# Mutating an antibody Fv against the UPF0235 protein DKM22_03425

The starting design is an antibody Fv whose loops sit across a set of strands and adjoining loops on DKM22_03425, a UPF0235 protein from Candidatus Melainabacteria.

Target sequence: MVNFLKETDKGLIIHLKIIPNSSKCDIVFEETFLKVKVTAQPIENKANKNLIEYLAKRLHRAKTSIQIVKGETSKEKTVFIEGMTSKDFIDQLS

Starting design: VH: QVQLVQSGAEVKKPGASVKVSCKASGYTFTDYLMEWVRQAPRQGLEWMGEIEPDDGKARLNQKFKDRVTMTRDTSTSTVYMELSSLRSEDTAVYYCARIVIFTDDNYWGQGTLVTVSS VL: DIVMTQTPLSLSVTPGQPASISCRSSQSELAPILKYFLYWYLHKPGQPPQLLIYEGSIRASGVPDRFSGSGSGTDFTLKISRVEAEDVGVYYCMQDLKTSLTFGGGTKVEIK

Every structure and binding effect described here is a computational prediction, not a measurement. Numbering runs sequentially along each chain, and binder residues are marked VH or VL.

CDR-H2 makes polar contacts with the target loop from Thr73 to Lys75. CDR-H3 and CDR-L1 cover a largely hydrophobic surface that includes target Phe4, Ile13, Val69 and Phe80. CDR-L3 pairs its backbone with target Val69 and Gly71, while acidic side chains from the two chains meet target Lys6, Lys70 and Lys75.

## VL Asp96→Ile

The predicted verdict on VL Asp96→Ile is detrimental. In CDR-L3, the aspartate both rests against target Lys70 and forms a salt bridge with it. Isoleucine keeps the packing but cannot pair with the charge, which probably explains the loss. A new contact between VH Ile101 and target Thr78 does not make up for it, and the starting design remains the running best.

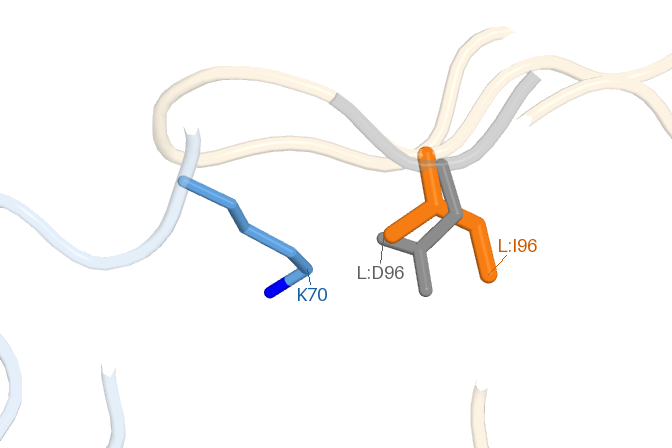
VL Asp96→Ile beside target Lys70, with the old side chain in gray, the new one in orange and the target residue in blue. Each close-up shows one of several predicted models, with close polar atoms joined by dashes; the text counts only contacts that most of the models share.

## VH Leu33→Asn

The modeled complex suggests that VH Leu33→Asn tightens binding relative to the running best. The CDR-H1 leucine simply lies against target Glu76. Asparagine keeps that contact and adds a hydrogen bond to target Ser74 and a backbone hydrogen bond to target Glu76. A small amide seems to suit this polar patch better than a hydrocarbon.

Its neighbors engage too: VH Thr30 and VH Tyr32 hydrogen-bond to target Lys17 and Thr32, respectively, and VH Asp31 meets target Phe33. The mutation is carried forward.

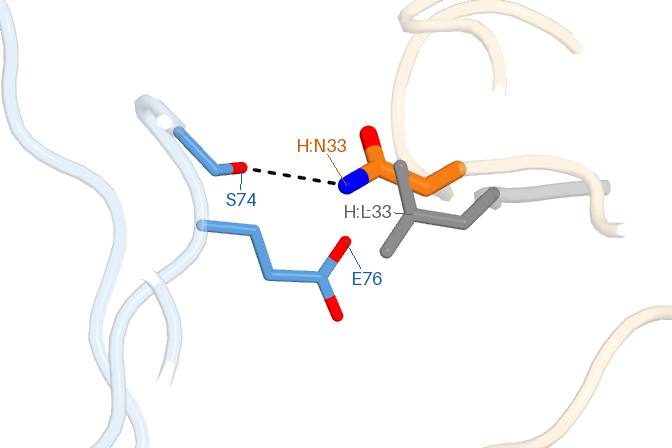
VH Leu33→Asn with target Ser74 and Glu76.

## VH Ile101→Pro and VL Lys98→Gln

For the mutant combining VH Ile101→Pro and VL Lys98→Gln, we'd expect stronger binding than the running best's. The CDR-H3 proline sits against target His15, as isoleucine does, and the CDR-L3 glutamine preserves the backbone hydrogen bonds to target Val69 and Gly71. Elsewhere, VH Glu52 loses its bond to target Ser74, and VL Phe37 leaves target Val69.

These contacts do not explain the gain. Proline may stiffen its loop, or removing a positive charge near target Lys70 may help, but neither mutation is tested alone. Both are kept.

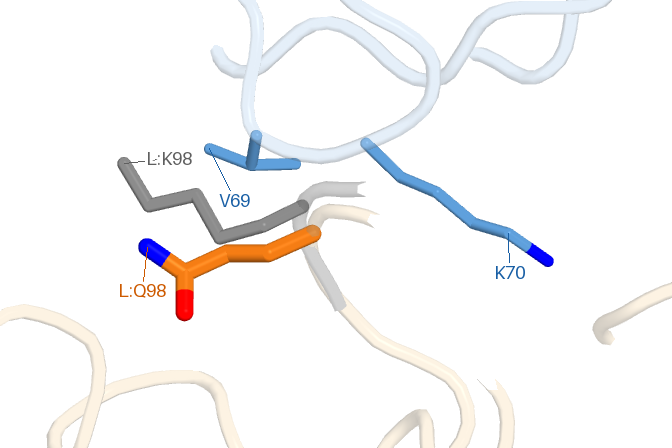
VL Lys98→Gln with target Val69 and Lys70.

## VL Pro32→His

VL Pro32→His is likely a wash. The CDR-L1 proline only grazes target Lys10, whereas histidine lies against target Phe80. The new ring contact brings no evident benefit, perhaps because it comes at the cost of proline's rigidity. The running best keeps proline.

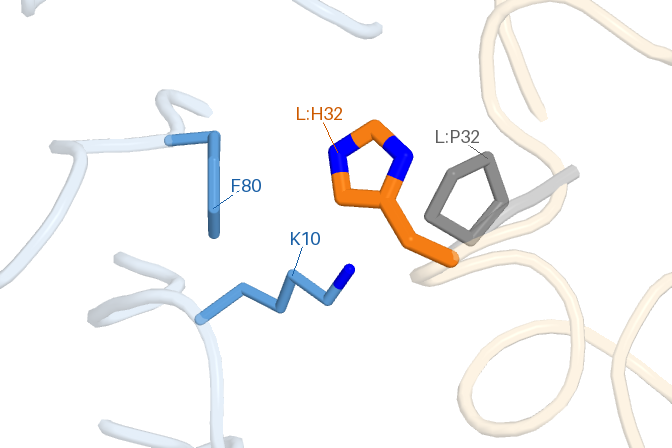
VL Pro32→His with target Lys10 and Phe80.

## VH Tyr32→His

VH Tyr32→His comes out as beneficial in the prediction. In CDR-H1, tyrosine hydrogen-bonds to target Thr32 and leans on target Phe33. Histidine retains the hydrogen bond and trades the aromatic contact for packing and a hydrogen bond with target Glu76, against which VH Asn33 no longer packs. With two ring nitrogens, histidine can link two polar partners, a plausible source of the gain. This mutant becomes the running best.

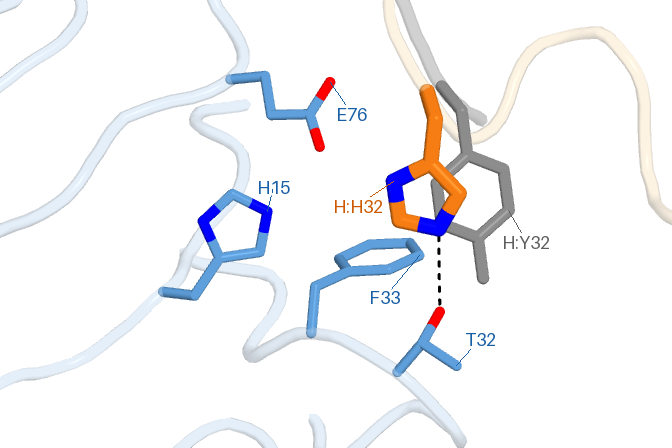
VH Tyr32→His with target His15, Thr32, Phe33 and Glu76.

## VL Tyr36→His

In the modeled complex, VL Tyr36→His leaves binding about where the running best has it. Either ring at this CDR-L1 position covers target Lys6, Thr8 and Ile13, and the mutant also brings VL Pro32 against target Lys10. The smaller ring apparently provides enough surface. Tyrosine stays.

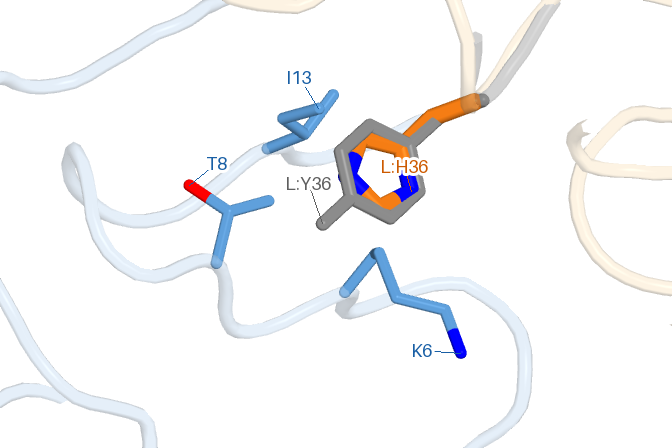
VL Tyr36→His with target Lys6, Thr8 and Ile13.

## VH Arg59→Ser

For VH Arg59→Ser, we'd expect binding on par with the running best's. The CDR-H2 arginine packs against target Thr73 and Ser74 and hydrogen-bonds to both, while serine scarcely reaches target Thr73. The contacts alone would suggest a loss; possibly they only just repay the cost of immobilizing a long, well-hydrated side chain. Arginine is retained.

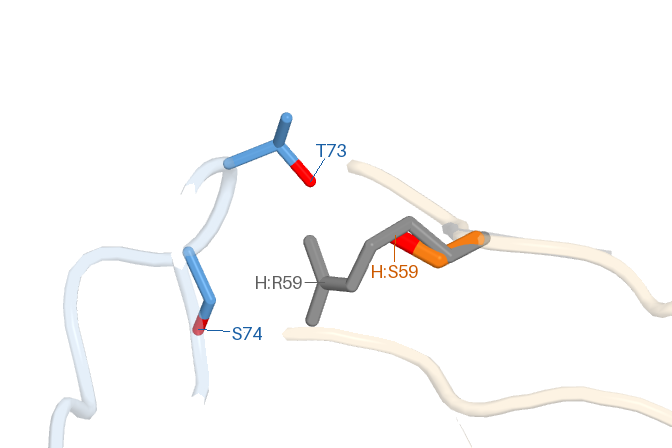
VH Arg59→Ser with target Thr73 and Ser74.

## VL Ile33→Leu

VL Ile33→Leu likely makes little difference. Isoleucine reaches from CDR-L1 to the hydrophobic cluster of target Ile13, Val69 and Phe80, and leucine touches only the latter two. Other binder residues still cover target Ile13, which may be why the altered branching is tolerated. The running best is unchanged.

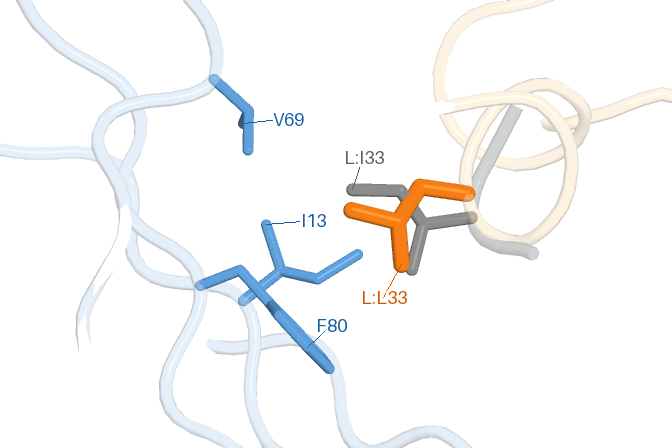
VL Ile33→Leu with target Ile13, Val69 and Phe80.

## VL Glu55→Trp

The computed verdict on VL Glu55→Trp is unfavorable. The CDR-L2 glutamate forms a salt bridge with target Lys6, whereas tryptophan only lies against it. VH Phe102 gains contacts with target Ile14, His15 and Thr78, but VL Glu29 loses a hydrogen bond to target Gln67 and VL Ile33 leaves target Ile13. Extra packing seems a poor substitute for the charge pair, and glutamate stays.

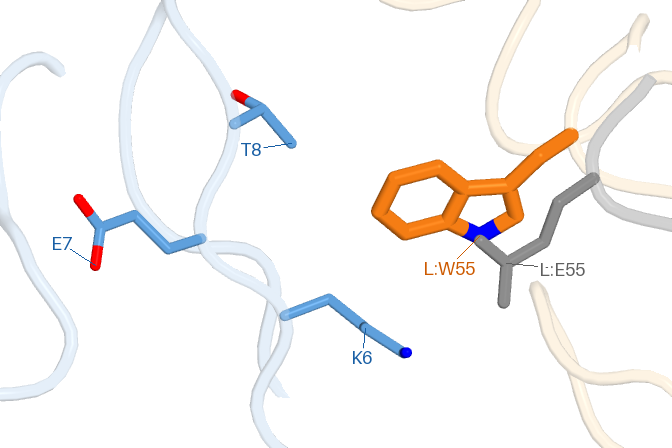
VL Glu55→Trp with target Lys6, Glu7 and Thr8.

## VL Leu97→Asp

The model suggests that VL Leu97→Asp loosens binding compared with the running best. The CDR-L3 leucine covers target Val69, and aspartate exchanges that contact for a backbone hydrogen bond to target Lys70. Target Val69 also loses its backbone bond with VL Gln98 and its contact with VL Ile33, although VL Phe37 and VL Gln98 now pack against it. The bond from VL Glu29 to target Gln67 disappears too.

A carboxylate probably fits poorly beside the valine and unsettles the backbone pairing. The mutation is dropped.

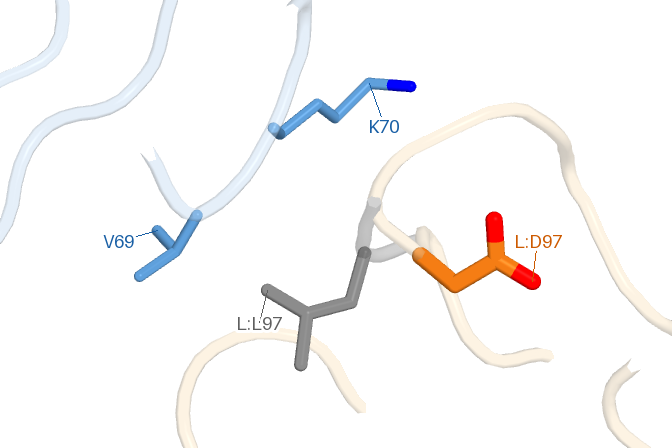
VL Leu97→Asp with target Val69 and Lys70.

## VH Asp54→Gln

With VH Asp54→Gln, expected binding is close to the running best's. The CDR-H2 aspartate forms salt bridges with target Lys17 and Lys75; glutamine offers only a hydrogen bond to the former. VH Glu52 also loses its salt bridge to target Lys75, and VH Arg59 its bond to target Ser74. VH Asp55 still pairs with that lysine, which may cushion these losses. Aspartate is retained.

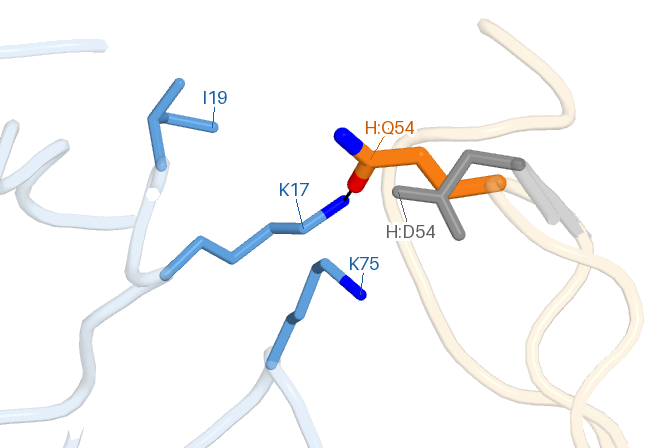
VH Asp54→Gln with target Lys17, Ile19 and Lys75.

## VH Thr30→Val

VH Thr30→Val is predicted to be a wash. This CDR-H1 position hydrogen-bonds to target Lys17 through its backbone, and the similarly shaped valine does the same. The threonine hydroxyl appears dispensable, but removing it gains nothing, so the running best stands.

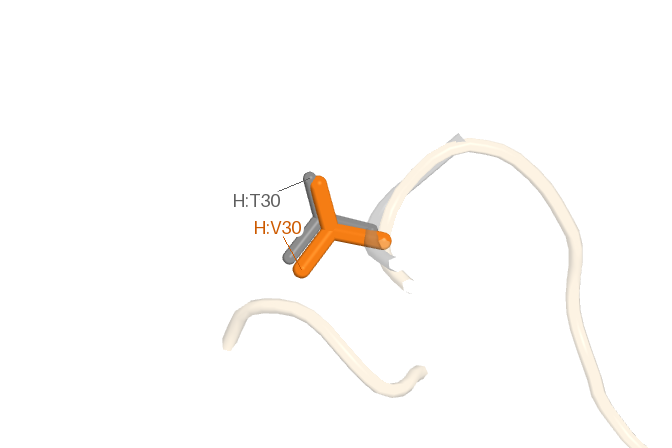
VH Thr30→Val, with no target residue near enough to be drawn.

## VL Asp96→Glu and VL Leu97→Asp

Together, VL Asp96→Glu and VL Leu97→Asp are predicted to be detrimental. Glutamate still touches target Lys70 but, despite its charge, makes no salt bridge. The new aspartate only brushes target Val69 and Lys70, giving up leucine's packing.

As with VL Leu97→Asp alone, target Val69 gains VL Phe37 but loses VL Ile33 and its backbone bond with VL Gln98, and VL Glu29 releases target Gln67. That mutation could therefore account for the result, leaving glutamate's share uncertain. Neither is kept.

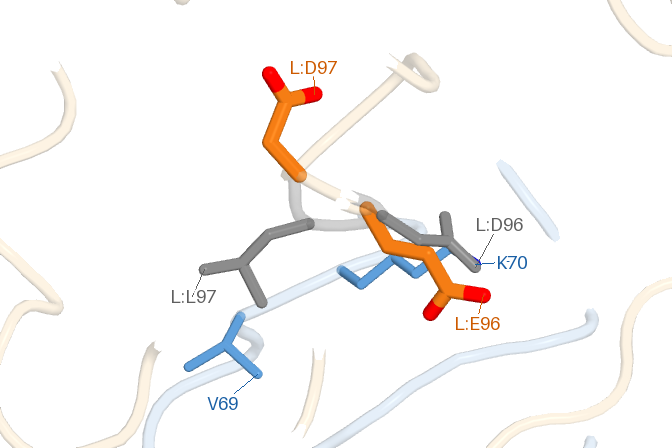
VL Asp96→Glu and VL Leu97→Asp with target Val69 and Lys70.

## VL Leu97→Phe and VL Gln98→Arg

The modeled complex suggests that VL Leu97→Phe with VL Gln98→Arg does not appreciably change binding. Phenylalanine maintains the hydrophobic contact with target Val69. Arginine preserves the backbone pairing, packs against the same valine and hydrogen-bonds to the backbone of target Ile68.

Elsewhere, VL Leu30 gains target Gln67 and Phe80, and VH Glu52 bonds to target Ser74. Against that, VH Asp54, VL Glu29 and VL Ile33 lose their links to target Lys75, Gln67 and Val69, respectively. The changes may cancel, and neither mutation is adopted.

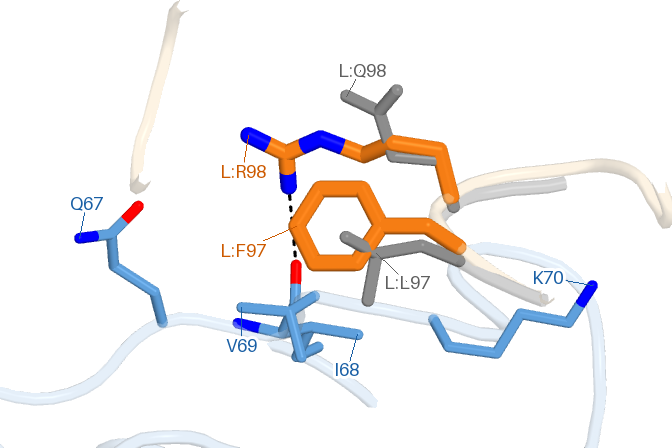
VL Leu97→Phe and VL Gln98→Arg with target Gln67, Ile68, Val69 and Lys70.

## VL Leu30→Phe

For VL Leu30→Phe, we'd expect binding much like the running best's. Both side chains reach from CDR-L1 to target Val69. The larger ring finds no additional partner, and VL Glu29 loses its bond to target Gln67 at no apparent cost. Leucine seems sufficient and stays.

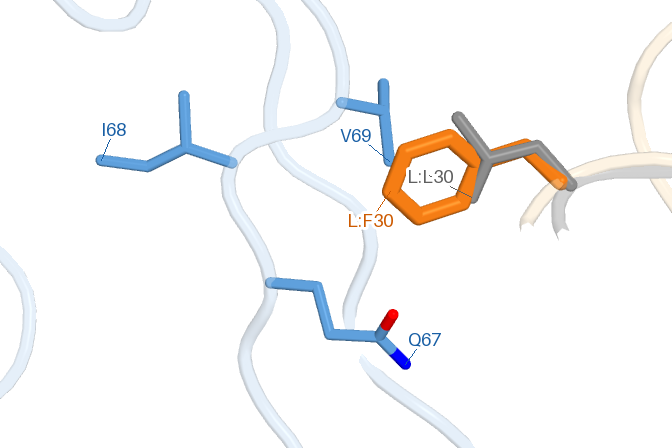
VL Leu30→Phe with target Gln67, Ile68 and Val69.

## VH Glu50→Met and VL Gln98→Trp

The pairing of VH Glu50→Met and VL Gln98→Trp is likely a setback. The CDR-H2 position hardly reaches target Ser74 with either side chain. Tryptophan keeps the CDR-L3 backbone bonds and packs against target Val69, as VL Phe37 now does, and VL Pro32 meets target Lys10.

Within CDR-H2, VH Glu52 gains a bond to target Ser74, but VH Arg59 lets go of that serine and VH Asp54 loses its salt bridge to target Lys75. Similar losses are tolerated in other mutants, so the cause is unclear and neither mutation can be singled out. Both are dropped.

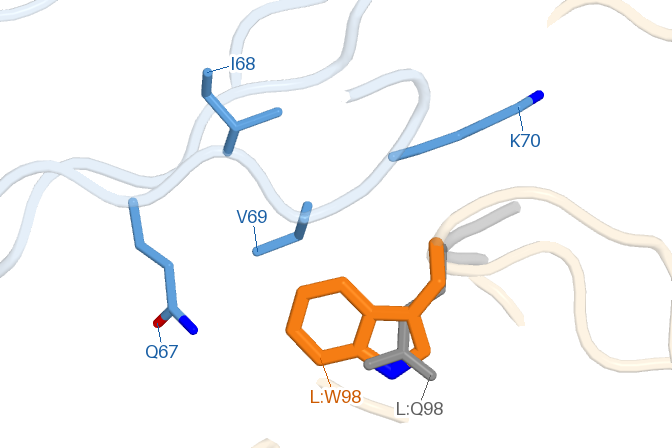
VL Gln98→Trp with target Gln67, Ile68, Val69 and Lys70.

## The final design

The overall best carries VH Tyr32→His, VH Leu33→Asn, VH Ile101→Pro and VL Lys98→Gln. It is predicted to be far better than the starting design, and its interface is modeled with confidence.

Final design: VH: QVQLVQSGAEVKKPGASVKVSCKASGYTFTDHNMEWVRQAPRQGLEWMGEIEPDDGKARLNQKFKDRVTMTRDTSTSTVYMELSSLRSEDTAVYYCARIVPFTDDNYWGQGTLVTVSS VL: DIVMTQTPLSLSVTPGQPASISCRSSQSELAPILKYFLYWYLHKPGQPPQLLIYEGSIRASGVPDRFSGSGSGTDFTLKISRVEAEDVGVYYCMQDLQTSLTFGGGTKVEIK

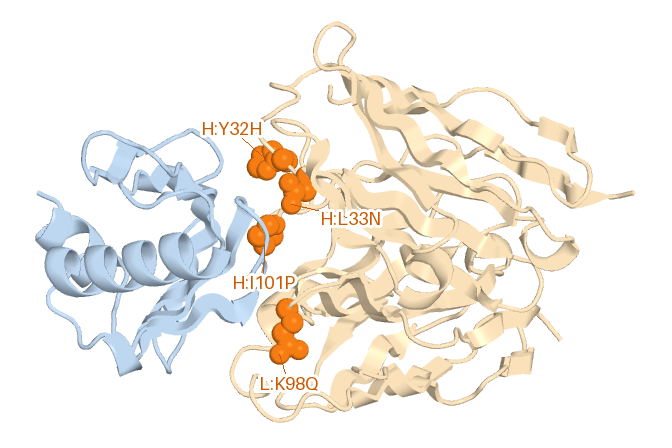
The final complex, with the target in pale blue, the binder in pale orange and the side chains that differ from the start as orange spheres.

## What this target wants from a binder

The predictions favor compact hydrogen-bonding side chains facing target Thr32, Ser74 and Glu76, where VH His32 and VH Asn33 each bring a gain. They also favor salt bridges from VL Glu55 to target Lys6 and from VL Asp96 to target Lys70. The acid at VH position 54, which has acidic neighbors, appears less critical.

Over target Ile13, Val69 and Phe80, the favored design presents hydrophobic or aromatic side chains from VH Phe102 and VL positions 30, 33, 36, 37 and 97, with some latitude in shape where tested. VL position 98 holds on mainly through its backbone, and glutamine there is favored jointly with VH Pro101.

The predictions argue against replacing VL Glu55 or VL Asp96 with a hydrophobic residue, putting aspartate at VL position 97, or combining VH Met50 with VL Trp98. Overall, they reward matching the polarity and charge of each target patch more than adding bulk.